# Design review: a nanobody against a Methylobacterium DUF6894 protein

The starting design is a nanobody (VHH) that lies along a helix of its target, a DUF6894 family protein from Methylobacterium, and reaches a nearby loop with CDR3. Every structure and binding effect here comes from computation, not measurement.

Target sequence: MPLYFFNVHDNGPAAWDDIGSNLTCREDIESHAMRLIIAARSRHKTHGQIGVTTTVLVQYEDGGIALTAIDRPGRDVLFVWSADRQ

Starting nanobody: QVQLQESGGGLVQAGGSLRLSCTVSGRIPSDDAMGWFRQAAGKGREFVAAMLWGDGDTYHTDSVKGRFTISKDSAKNTMYLQMNSLKPEDTAVYYCAHLKFEQDGNRFGLRTNWGQGTQVTVSS

This is the structural model for those sequences.
């Protein structure tokens, strides 16, 4: 079962995932990234931050990128999958 | 810890409607979010819709836009998902969730509190 790390980048210091998550399908990976994006939106609104882009960089243990999830204000979340590893 | 209870699931024919409810026991902070997720048999848990609890801003996944509407009644401490124009591919267990993103320096945690789920079955 692959181990994925969900690192969150917005207008502040990066939020690094030191724990990781064992996930097996793209739906679960995208759902996890979406939950982080929604939580970040709530925090931005509470702190009066507008126009903030949030990127969730989903990485393997070795740092290789599996998924980039981008939340830009006024646009749908964009999911960009890297090529499968094998 | 808040407790979440879903209700309103059931069997419905394609083209029909259902309204799901999520009753919250306890207080949801205004800077948190609530959401609906669904899991079809043999599949992962998919994002459906979410609402920022303080502002009431809502988000819906593309496949349900125009058909599903998330809402709340703050007096009843209840979140809803109105599901219209239901399709067989909407068949799933639907979960309500409380979403919290916590950051401590460069380390973060995602805390998700899930309800027990309610089955929605859409027959053709």
């Amino acid at each position: 079962m692959p181990l994925y790390f969900f690192n969150v980048h917005d207008n502040g210091p990066a939020a690094w995932d030191d724990i990781g998550s064992n996930l097996t399908c793209r739906e679960d990976i995208e759902s996890h990234a979406m939950r982080l994006i929604i939580a970040a939106r709530s925090r931005h609104k509470t702190h009066g931050q507008i126009g903030v882009t949030t990127t969730v960089l989903v990485q393997y243990e070795d740092g290789g990128i599996a998924l980039t999830a981008i939340d830009r204000p006024g646009r749908d979340v964009l999911f960009v999958w890297s090529a499968d590893r094998q | 810890q808040v407790q979440l209870q879903e209700s309103g699931g059931g069997l419905v024919q394609a083209g029909g409607s259902l309204r799901l409810s999520c009753t919250v026991s306890g207080r949801i902070p205004s800077d948190d979010a609530m959401g609906w997720f669904r899991q079809a048999a043999g599949k992962g848990r998919e994002f459906v819709a979410a609402m920022l609890w303080g502002d009431g801003d809502t988000y819906h996944t593309d496949s349900v836009k125009g058909r599903f509407t998330i809402s709340k009644d703050s007096a009843k401490n209840t979140m809803y998902l109105q599901m219209n124009s239901l399709k067989p591919e909407d068949t799933a267990v639907y979960y309500c969730a409380h979403l919290k993103f916590e950051q401590d320096g460069n380390r973060f945690g995602l805390r998700t509190n899930w309800g027990q789920g309610t089955q929605v079955t859409v027959s053709s």

Numbering is sequential along each chain, not by an antibody scheme. The binder's framework residues Phe37, Phe47 and Trp114 cover target Met34, Arg35 and Ile38. Farther along the helix, CDR2 residues Asp55 and Asp57 form salt bridges with target Lys45. CDR3 sets Leu99, Phe101, Phe108 and Leu110 against the middle of the helix, while its Asn106 pairs backbone to backbone with target Trp16.

## 1. p.Phe108Tyr

In CDR3, Phe108 rests against target Ala15 and Leu36. Adding a hydroxyl leaves predicted binding about the same, and the starting design remains the incumbent. The tyrosine keeps target Ala15 and trades Leu36 for Val8, apparently an even exchange.

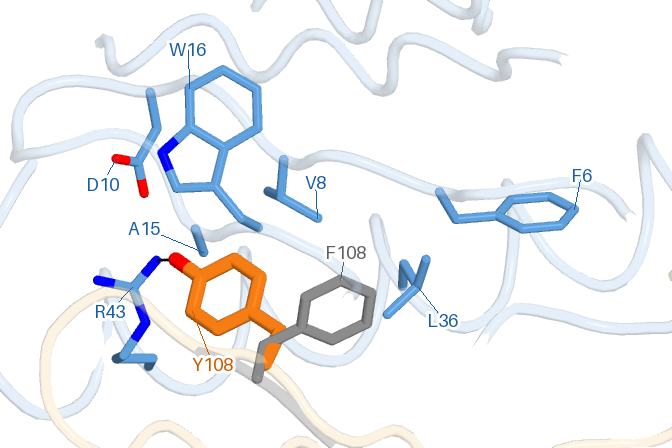
The p.Phe108Tyr change, with the old side chain gray, the new one orange, and target residues including Val8, Ala15 and Leu36 blue. The close-ups each come from a single predicted structure, whose polar contacts are dashed; the description keeps to bonds found in a majority of the models.

## 2. p.Leu99Trp

Leu99 of CDR3 lies against Arg35 and Ile38 of the target helix. With tryptophan here, the design is predicted to bind much better and becomes the incumbent.

Trp99 keeps both contacts and adds a hydrogen bond to the backbone of target Arg35. Elsewhere, the backbone of binder Phe47 gains a hydrogen bond to target Ser31. The indole probably suits this site because it combines a broad packing surface with an NH donor, which leucine lacks.

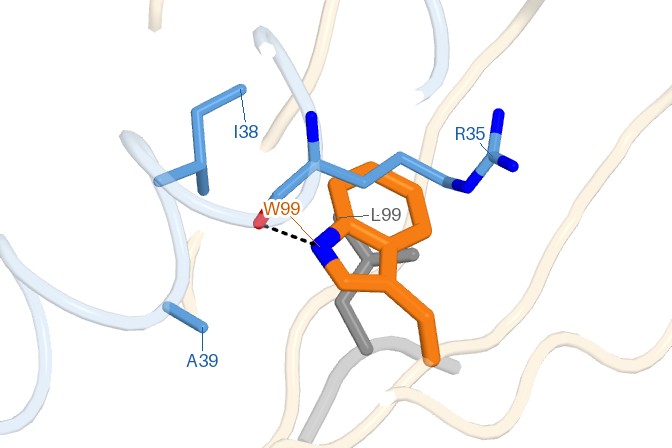
The p.Leu99Trp change beside target Arg35, Ile38 and Ala39.

## 3. p.Ala33Ile

Ala33 in CDR1 only grazes target Ile38. Computed binding goes down with isoleucine, and the change is dropped. The larger side chain reaches target Ile38, Ala39 and Ser42, and binder Arg107 gains contact with target Asp18. These additions do not explain the loss, although a branched residue may crowd the helix.

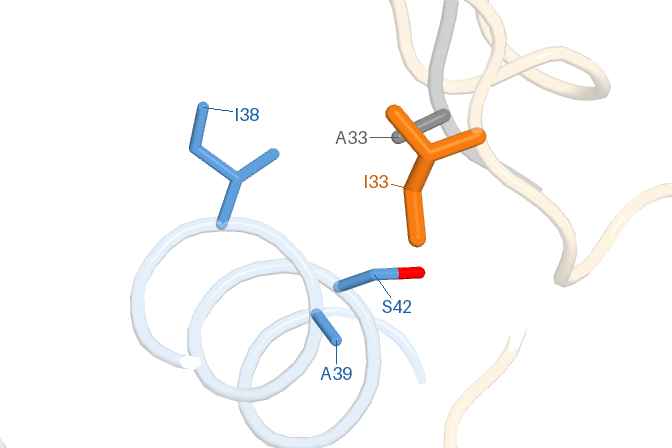
The p.Ala33Ile change with target Ile38, Ala39 and Ser42.

## 4. p.Asp55Asn/p.Tyr59Arg/p.Leu110Trp

In CDR2, Asp55 pairs with target Lys45, and Tyr59 touches target Ile38 and Arg41. In CDR3, Leu110 meets target His32, Arg35 and Leu36. Predicted binding is far weaker with all three replaced, so the incumbent stays.

No reliable binding arrangement emerges. A lost salt bridge, a positive charge near target Arg41 and extra bulk at binder position 110 are all possible causes, but this design cannot separate them.

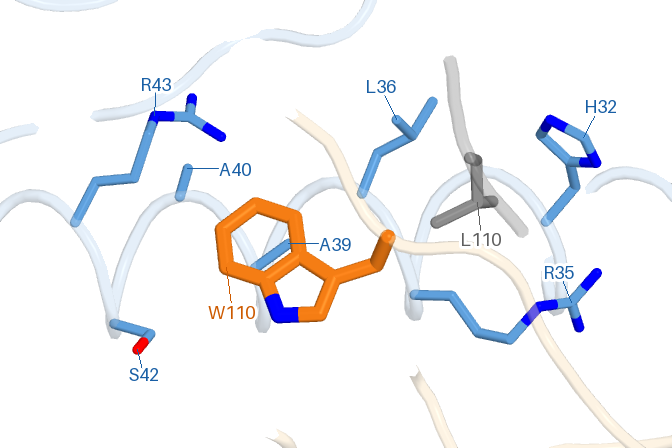
The p.Leu110Trp change, overlaid on the earlier design's pose, near target His32, Arg35 and Leu36.

## 5. p.Phe101Tyr/p.Asn106Tyr/p.Phe108Tyr

Three CDR3 residues become tyrosine. Phe101 contacts target Leu36, Ala39 and Arg43, Asn106 bonds to the backbone of target Trp16, and Phe108 touches target Val8 and Ala15. Computed binding goes up sharply, and all three changes join Trp99 in the new incumbent.

Tyr101 keeps the same partners, while Tyr106 retains its backbone bond and now also leans on target Trp16. Tyr108 nestles among target Phe6, Val8, Ala15, Trp16, Asp17 and Leu36, hydrogen bonding to the Phe6 backbone and pairing its own backbone with that of Trp16. Binder Arg107 also reaches target Asp18.

CDR3 seems to settle more closely against the target's loop and strand. No single change can take the credit, and p.Phe108Tyr alone makes little difference in the starting design, so its role may depend on its neighbours.

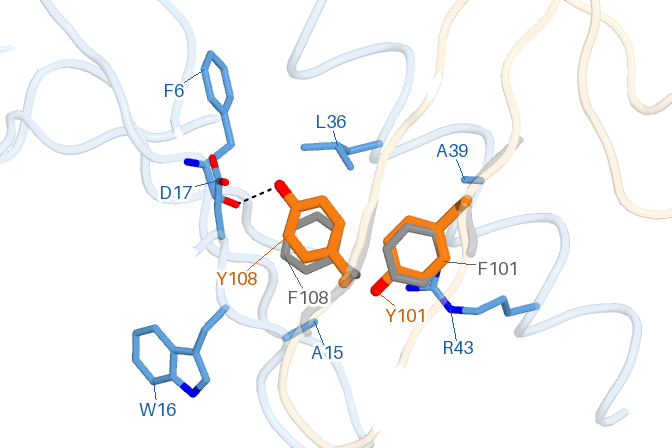
The p.Phe108Tyr and p.Phe101Tyr changes among target Phe6, Trp16, Leu36 and Arg43.

## 6. p.Tyr101Phe

Binder Tyr101 lies across target Leu36, Ala39 and Arg43. Returning it to phenylalanine is predicted to be harmless but brings no gain, so tyrosine stays. All three contacts survive, suggesting that the ring does the work and the hydroxyl is dispensable.

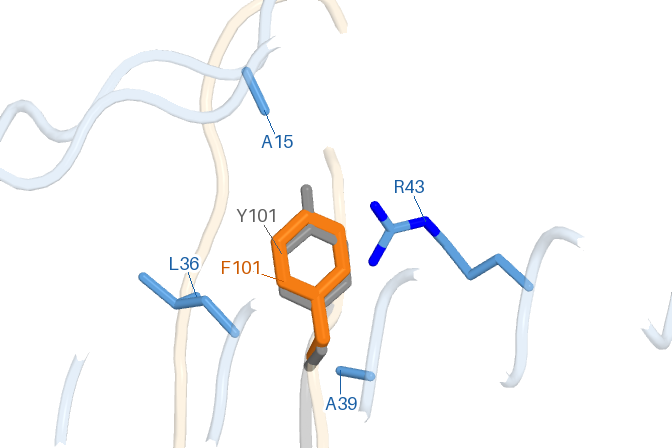
The p.Tyr101Phe change against target Leu36, Ala39 and Arg43.

## 7. p.Leu110Arg

The incumbent's Leu110 sits against target His32 and Leu36. With arginine, the design is far less likely to bind, by the model, and is set aside. It cannot be placed on the target with confidence. A long, charged side chain probably fits poorly where leucine supplies nonpolar packing, especially near target Arg35.

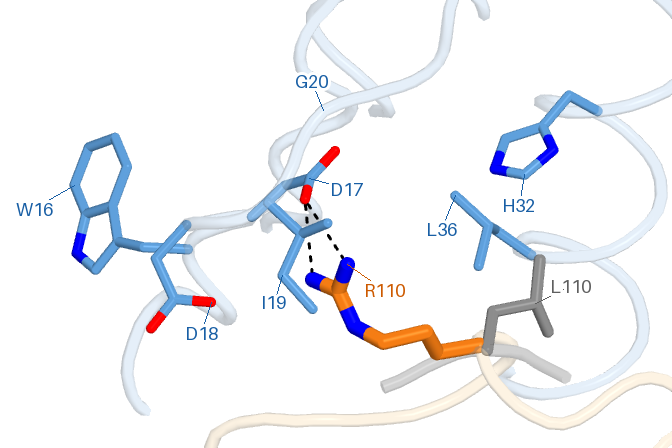
The p.Leu110Arg change with target Asp17, Asp18, His32 and Leu36.

## 8. p.Tyr59Ile

Tyr59 in CDR2 touches target Ile38 and Arg41. Computed binding holds roughly level with isoleucine, and the incumbent stands. Ile59 keeps only target Ile38, and binder Lys43 loses contact with target Glu27. Neither lost contact appears essential.

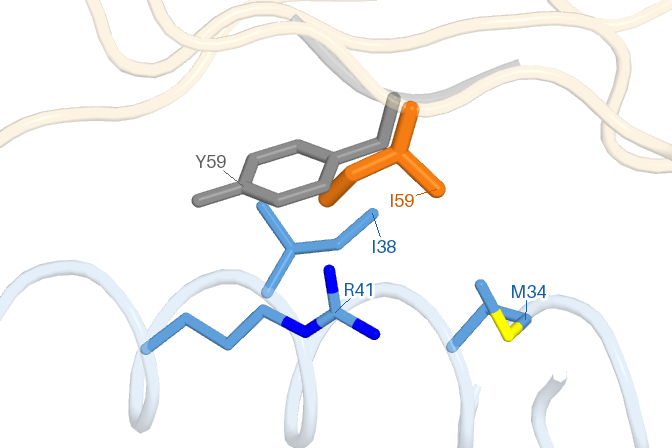
The p.Tyr59Ile change near target Met34, Ile38 and Arg41.

## 9. p.Tyr108Met

Binder Tyr108 spans the target's strand, loop and helix, with hydrogen bonds to target Phe6 and Trp16. The methionine design is predicted to bind worse and is not kept. Met108 touches only target Ala15 and Leu36 and makes neither bond. A flexible nonpolar chain seems unable to fill this site as an aromatic ring does.

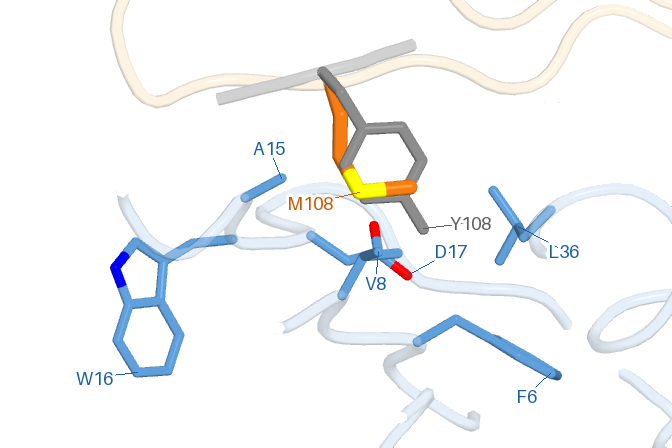
The p.Tyr108Met change among target Phe6, Ala15, Trp16 and Leu36.

## 10. p.Leu52Asn/p.Trp99Ile/p.Tyr106Arg

Leu52 in CDR2 touches target Ser42. In CDR3, Trp99 engages target Arg35 and Ile38, and Tyr106 lies on target Trp16. Predicted binding is weaker after the three changes, and none is carried forward.

Asn52 gains hydrogen bonds to target Ser42, and Arg106 preserves the contacts with target Trp16. Ile99 keeps its packing partners but loses the bond to target Arg35, while binder Phe47 and Tyr108 lose their backbone bonds to target Ser31 and Trp16. Removing the indole may outweigh the new bonds, though its effect is not isolated here.

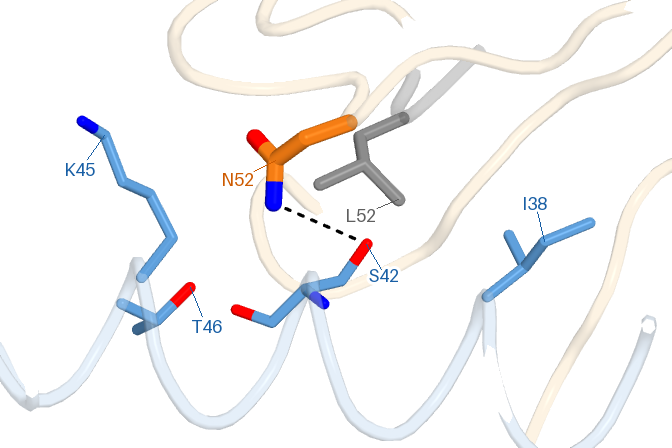
The p.Leu52Asn change beside target Ser42, Lys45 and Thr46.

## 11. p.Tyr106Phe

Binder Tyr106 meets target Trp16 through both packing and a backbone bond. Phenylalanine is predicted to bind about as well, leaving the incumbent in place. The bond persists while the packing shifts to target Pro13, so the hydroxyl seems unnecessary.

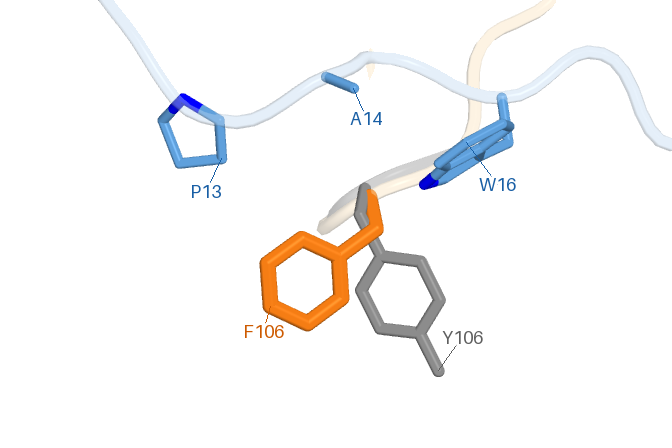
The p.Tyr106Phe change by target Pro13, Ala14 and Trp16.

## 12. p.Asp55Ser/p.Tyr59Trp/p.Leu110Arg

Binder Asp55 pairs with target Lys45, Tyr59 covers target Ile38 and Arg41, and Leu110 contacts target His32 and Leu36. The combination is predicted to be very harmful and is discarded. There is no dependable structure to inspect. Since p.Leu110Arg causes a large drop alone, it could account for this one, leaving the CDR2 changes unresolved.

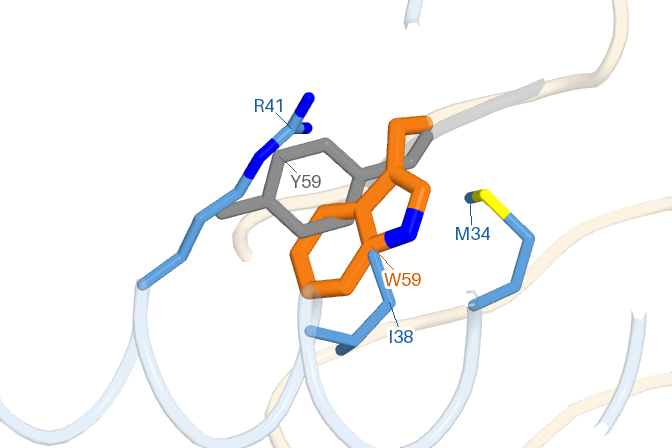
The p.Tyr59Trp change, superimposed on the earlier design's pose, with target Met34, Ile38 and Arg41.

## 13. p.Arg107Tyr

Arg107 in CDR3 forms a salt bridge with target Asp18. Predicted binding is essentially unchanged with tyrosine, and arginine stays. Tyr107 rests against target Trp16 and Asp18, so added packing may offset the lost charge pair, or that pair may contribute little.

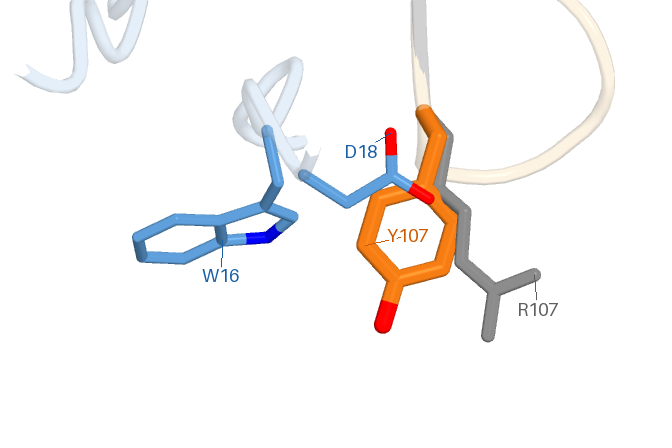
The p.Arg107Tyr change next to target Trp16 and Asp18.

## 14. p.Ala50Ile/p.Tyr101His/p.Leu110Ile

All three binder positions face the helix: Ala50 at target Ile38, Tyr101 at target Leu36, Ala39 and Arg43, and Leu110 at target His32 and Leu36. Computed binding goes down steeply, and the incumbent holds. The modelled complex is too uncertain to read. Crowding at position 50, a more polar ring at 101 or altered branching at 110 could each contribute.

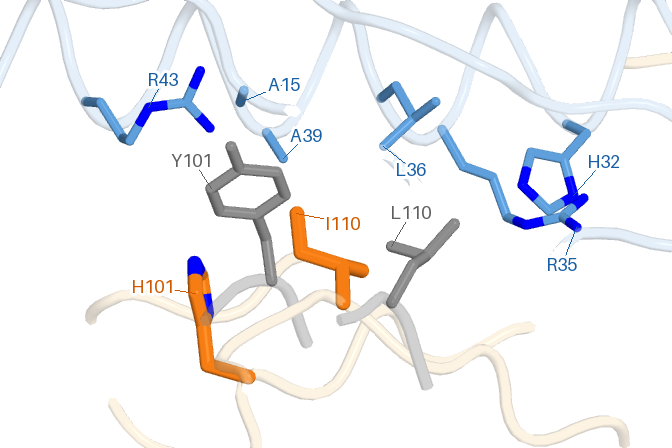
The p.Leu110Ile and p.Tyr101His changes, placed on the earlier design's pose, near target His32, Leu36 and Arg43.

## 15. p.Leu110Lys

Lysine replaces the binder leucine that contacts target His32 and Leu36. The design is predicted to bind much worse, so leucine remains.

Lys110 only brushes target His32. Binder Tyr106 and Tyr108 both lose their backbone bonds to target Trp16, and Arg107 loses its packing against target Asp18. Leucine may therefore help seat the neighbouring stretch of CDR3 in a way that long, charged residues cannot.

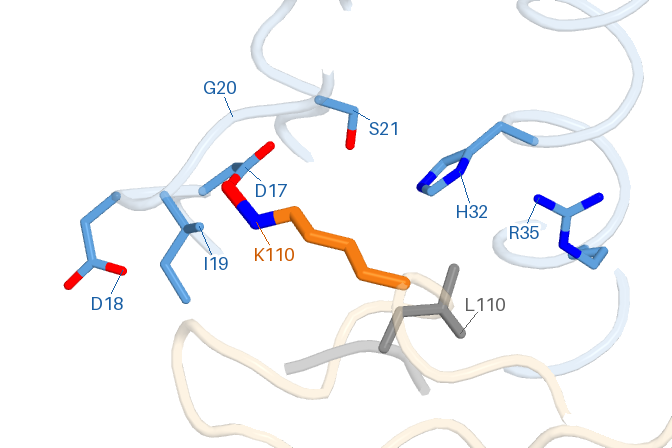
The p.Leu110Lys change with target Asp18, His32 and Arg35.

## 16. p.Asp55Glu/p.Tyr108Phe/p.Leu110Pro

Binder Asp55 pairs with target Lys45, Tyr108 bonds to target Phe6 and Trp16, and Leu110 touches target His32 and Leu36. By the model, this design is much less likely to bind, and it is not adopted. Its contacts cannot be assigned reliably. Proline may distort CDR3, phenylalanine lacks the hydroxyl and glutamate lengthens the acidic side chain, but their separate effects are unknown.

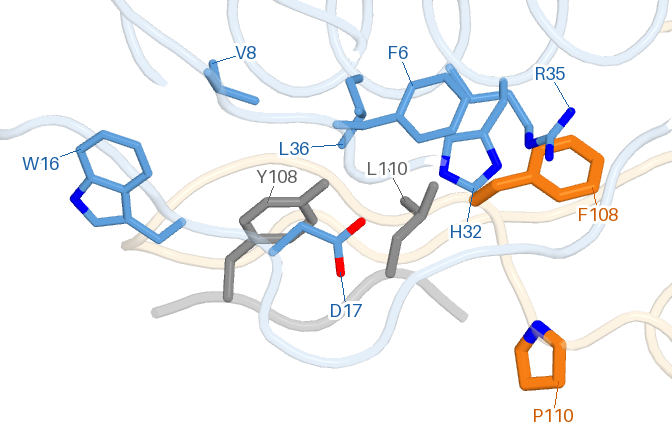
The p.Tyr108Phe and p.Leu110Pro changes, mapped onto the earlier design's pose, among target Phe6, Trp16, His32 and Leu36.

## 17. p.Trp99Met

Binder Trp99 covers target Arg35 and Ile38 and bonds to the Arg35 backbone. Predicted binding is much weaker with methionine, and tryptophan is retained. Met99 touches the same residues without the hydrogen bond, and binder Phe47 and Tyr108 lose their backbone bonds to target Ser31 and Trp16. As with leucine, nonpolar contact alone seems a poor substitute for the indole.

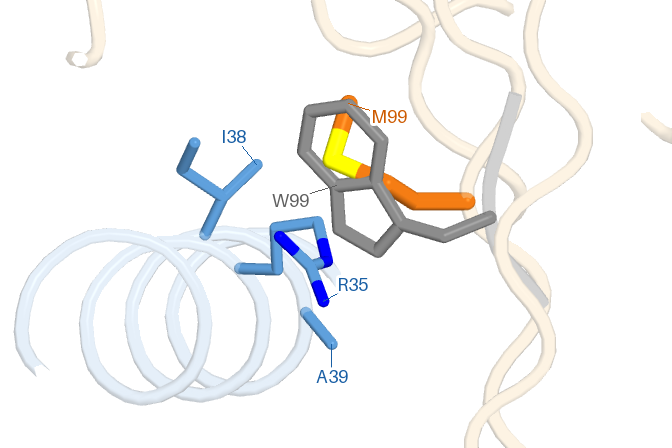
The p.Trp99Met change beside target Arg35, Ile38 and Ala39.

## 18. p.Tyr101Asn

Binder Tyr101 stretches over target Leu36, Ala39 and Arg43. Asparagine is predicted to be harmful and is not kept. It retains only target Ala39, and a new hydrogen bond from binder Gln103 to target Arg43 does not make up the difference. Given that phenylalanine is tolerated, the missing ring is the likely cause.

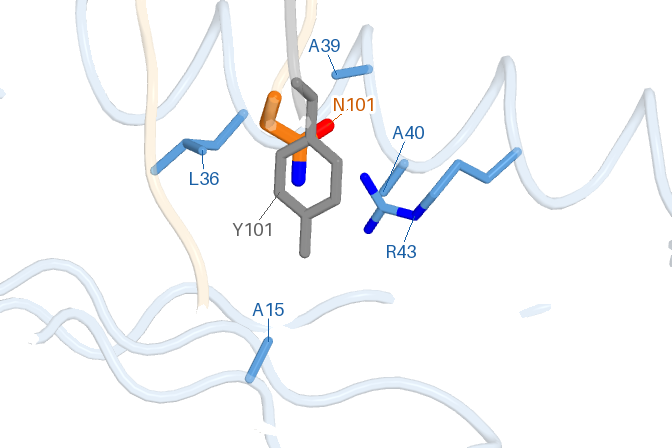
The p.Tyr101Asn change near target Leu36, Ala39 and Arg43.

## The resulting design

Design 5 is the best overall, carrying p.Leu99Trp/p.Phe101Tyr/p.Asn106Tyr/p.Phe108Tyr. It is predicted to bind far better than the start, with a confidently modelled interface.

Final sequence: QVQLQESGGGLVQAGGSLRLSCTVSGRIPSDDAMGWFRQAAGKGREFVAAMLWGDGDTYHTDSVKGRFTISKDSAKNTMYLQMNSLKPEDTAVYYCAHWKYEQDGYRYGLRTNWGQGTQVTVSS

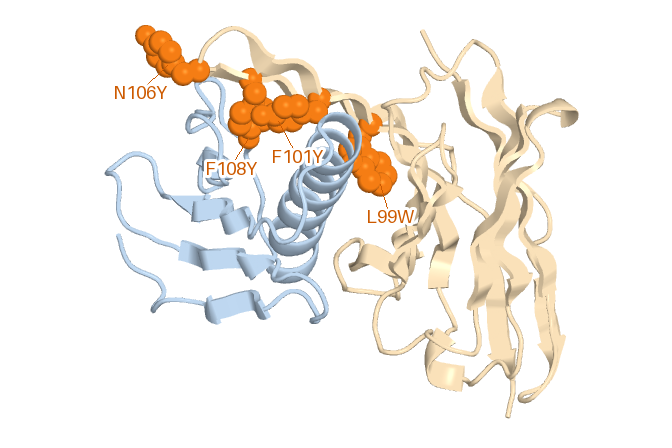
The whole final complex, with the target pale blue, the binder pale orange and side chains that differ from the start as orange spheres.

## What this target wants

The predictions favor a CDR3 that grips the target helix around Arg35 and Leu36 while pairing with the backbone of target Trp16. On the binder, that means tryptophan at 99 for packing and a hydrogen bond, phenylalanine or tyrosine at 101, and leucine at 110. Tyrosine is favored over methionine at 108, although its advantage over phenylalanine is not established.

Binder positions 59, 106 and 107 look more permissive, accepting isoleucine, phenylalanine and tyrosine respectively. The acidic CDR2 residues facing target Lys45 are reasonable to keep, but neither is tested alone.

The predictions argue against isoleucine's bulk at binder position 33, against giving up the rings at 99, 101 or 108, and strongly against positive charge at 110. Every design that replaces Leu110 has far weaker predicted binding, though only arginine and lysine are tested on their own.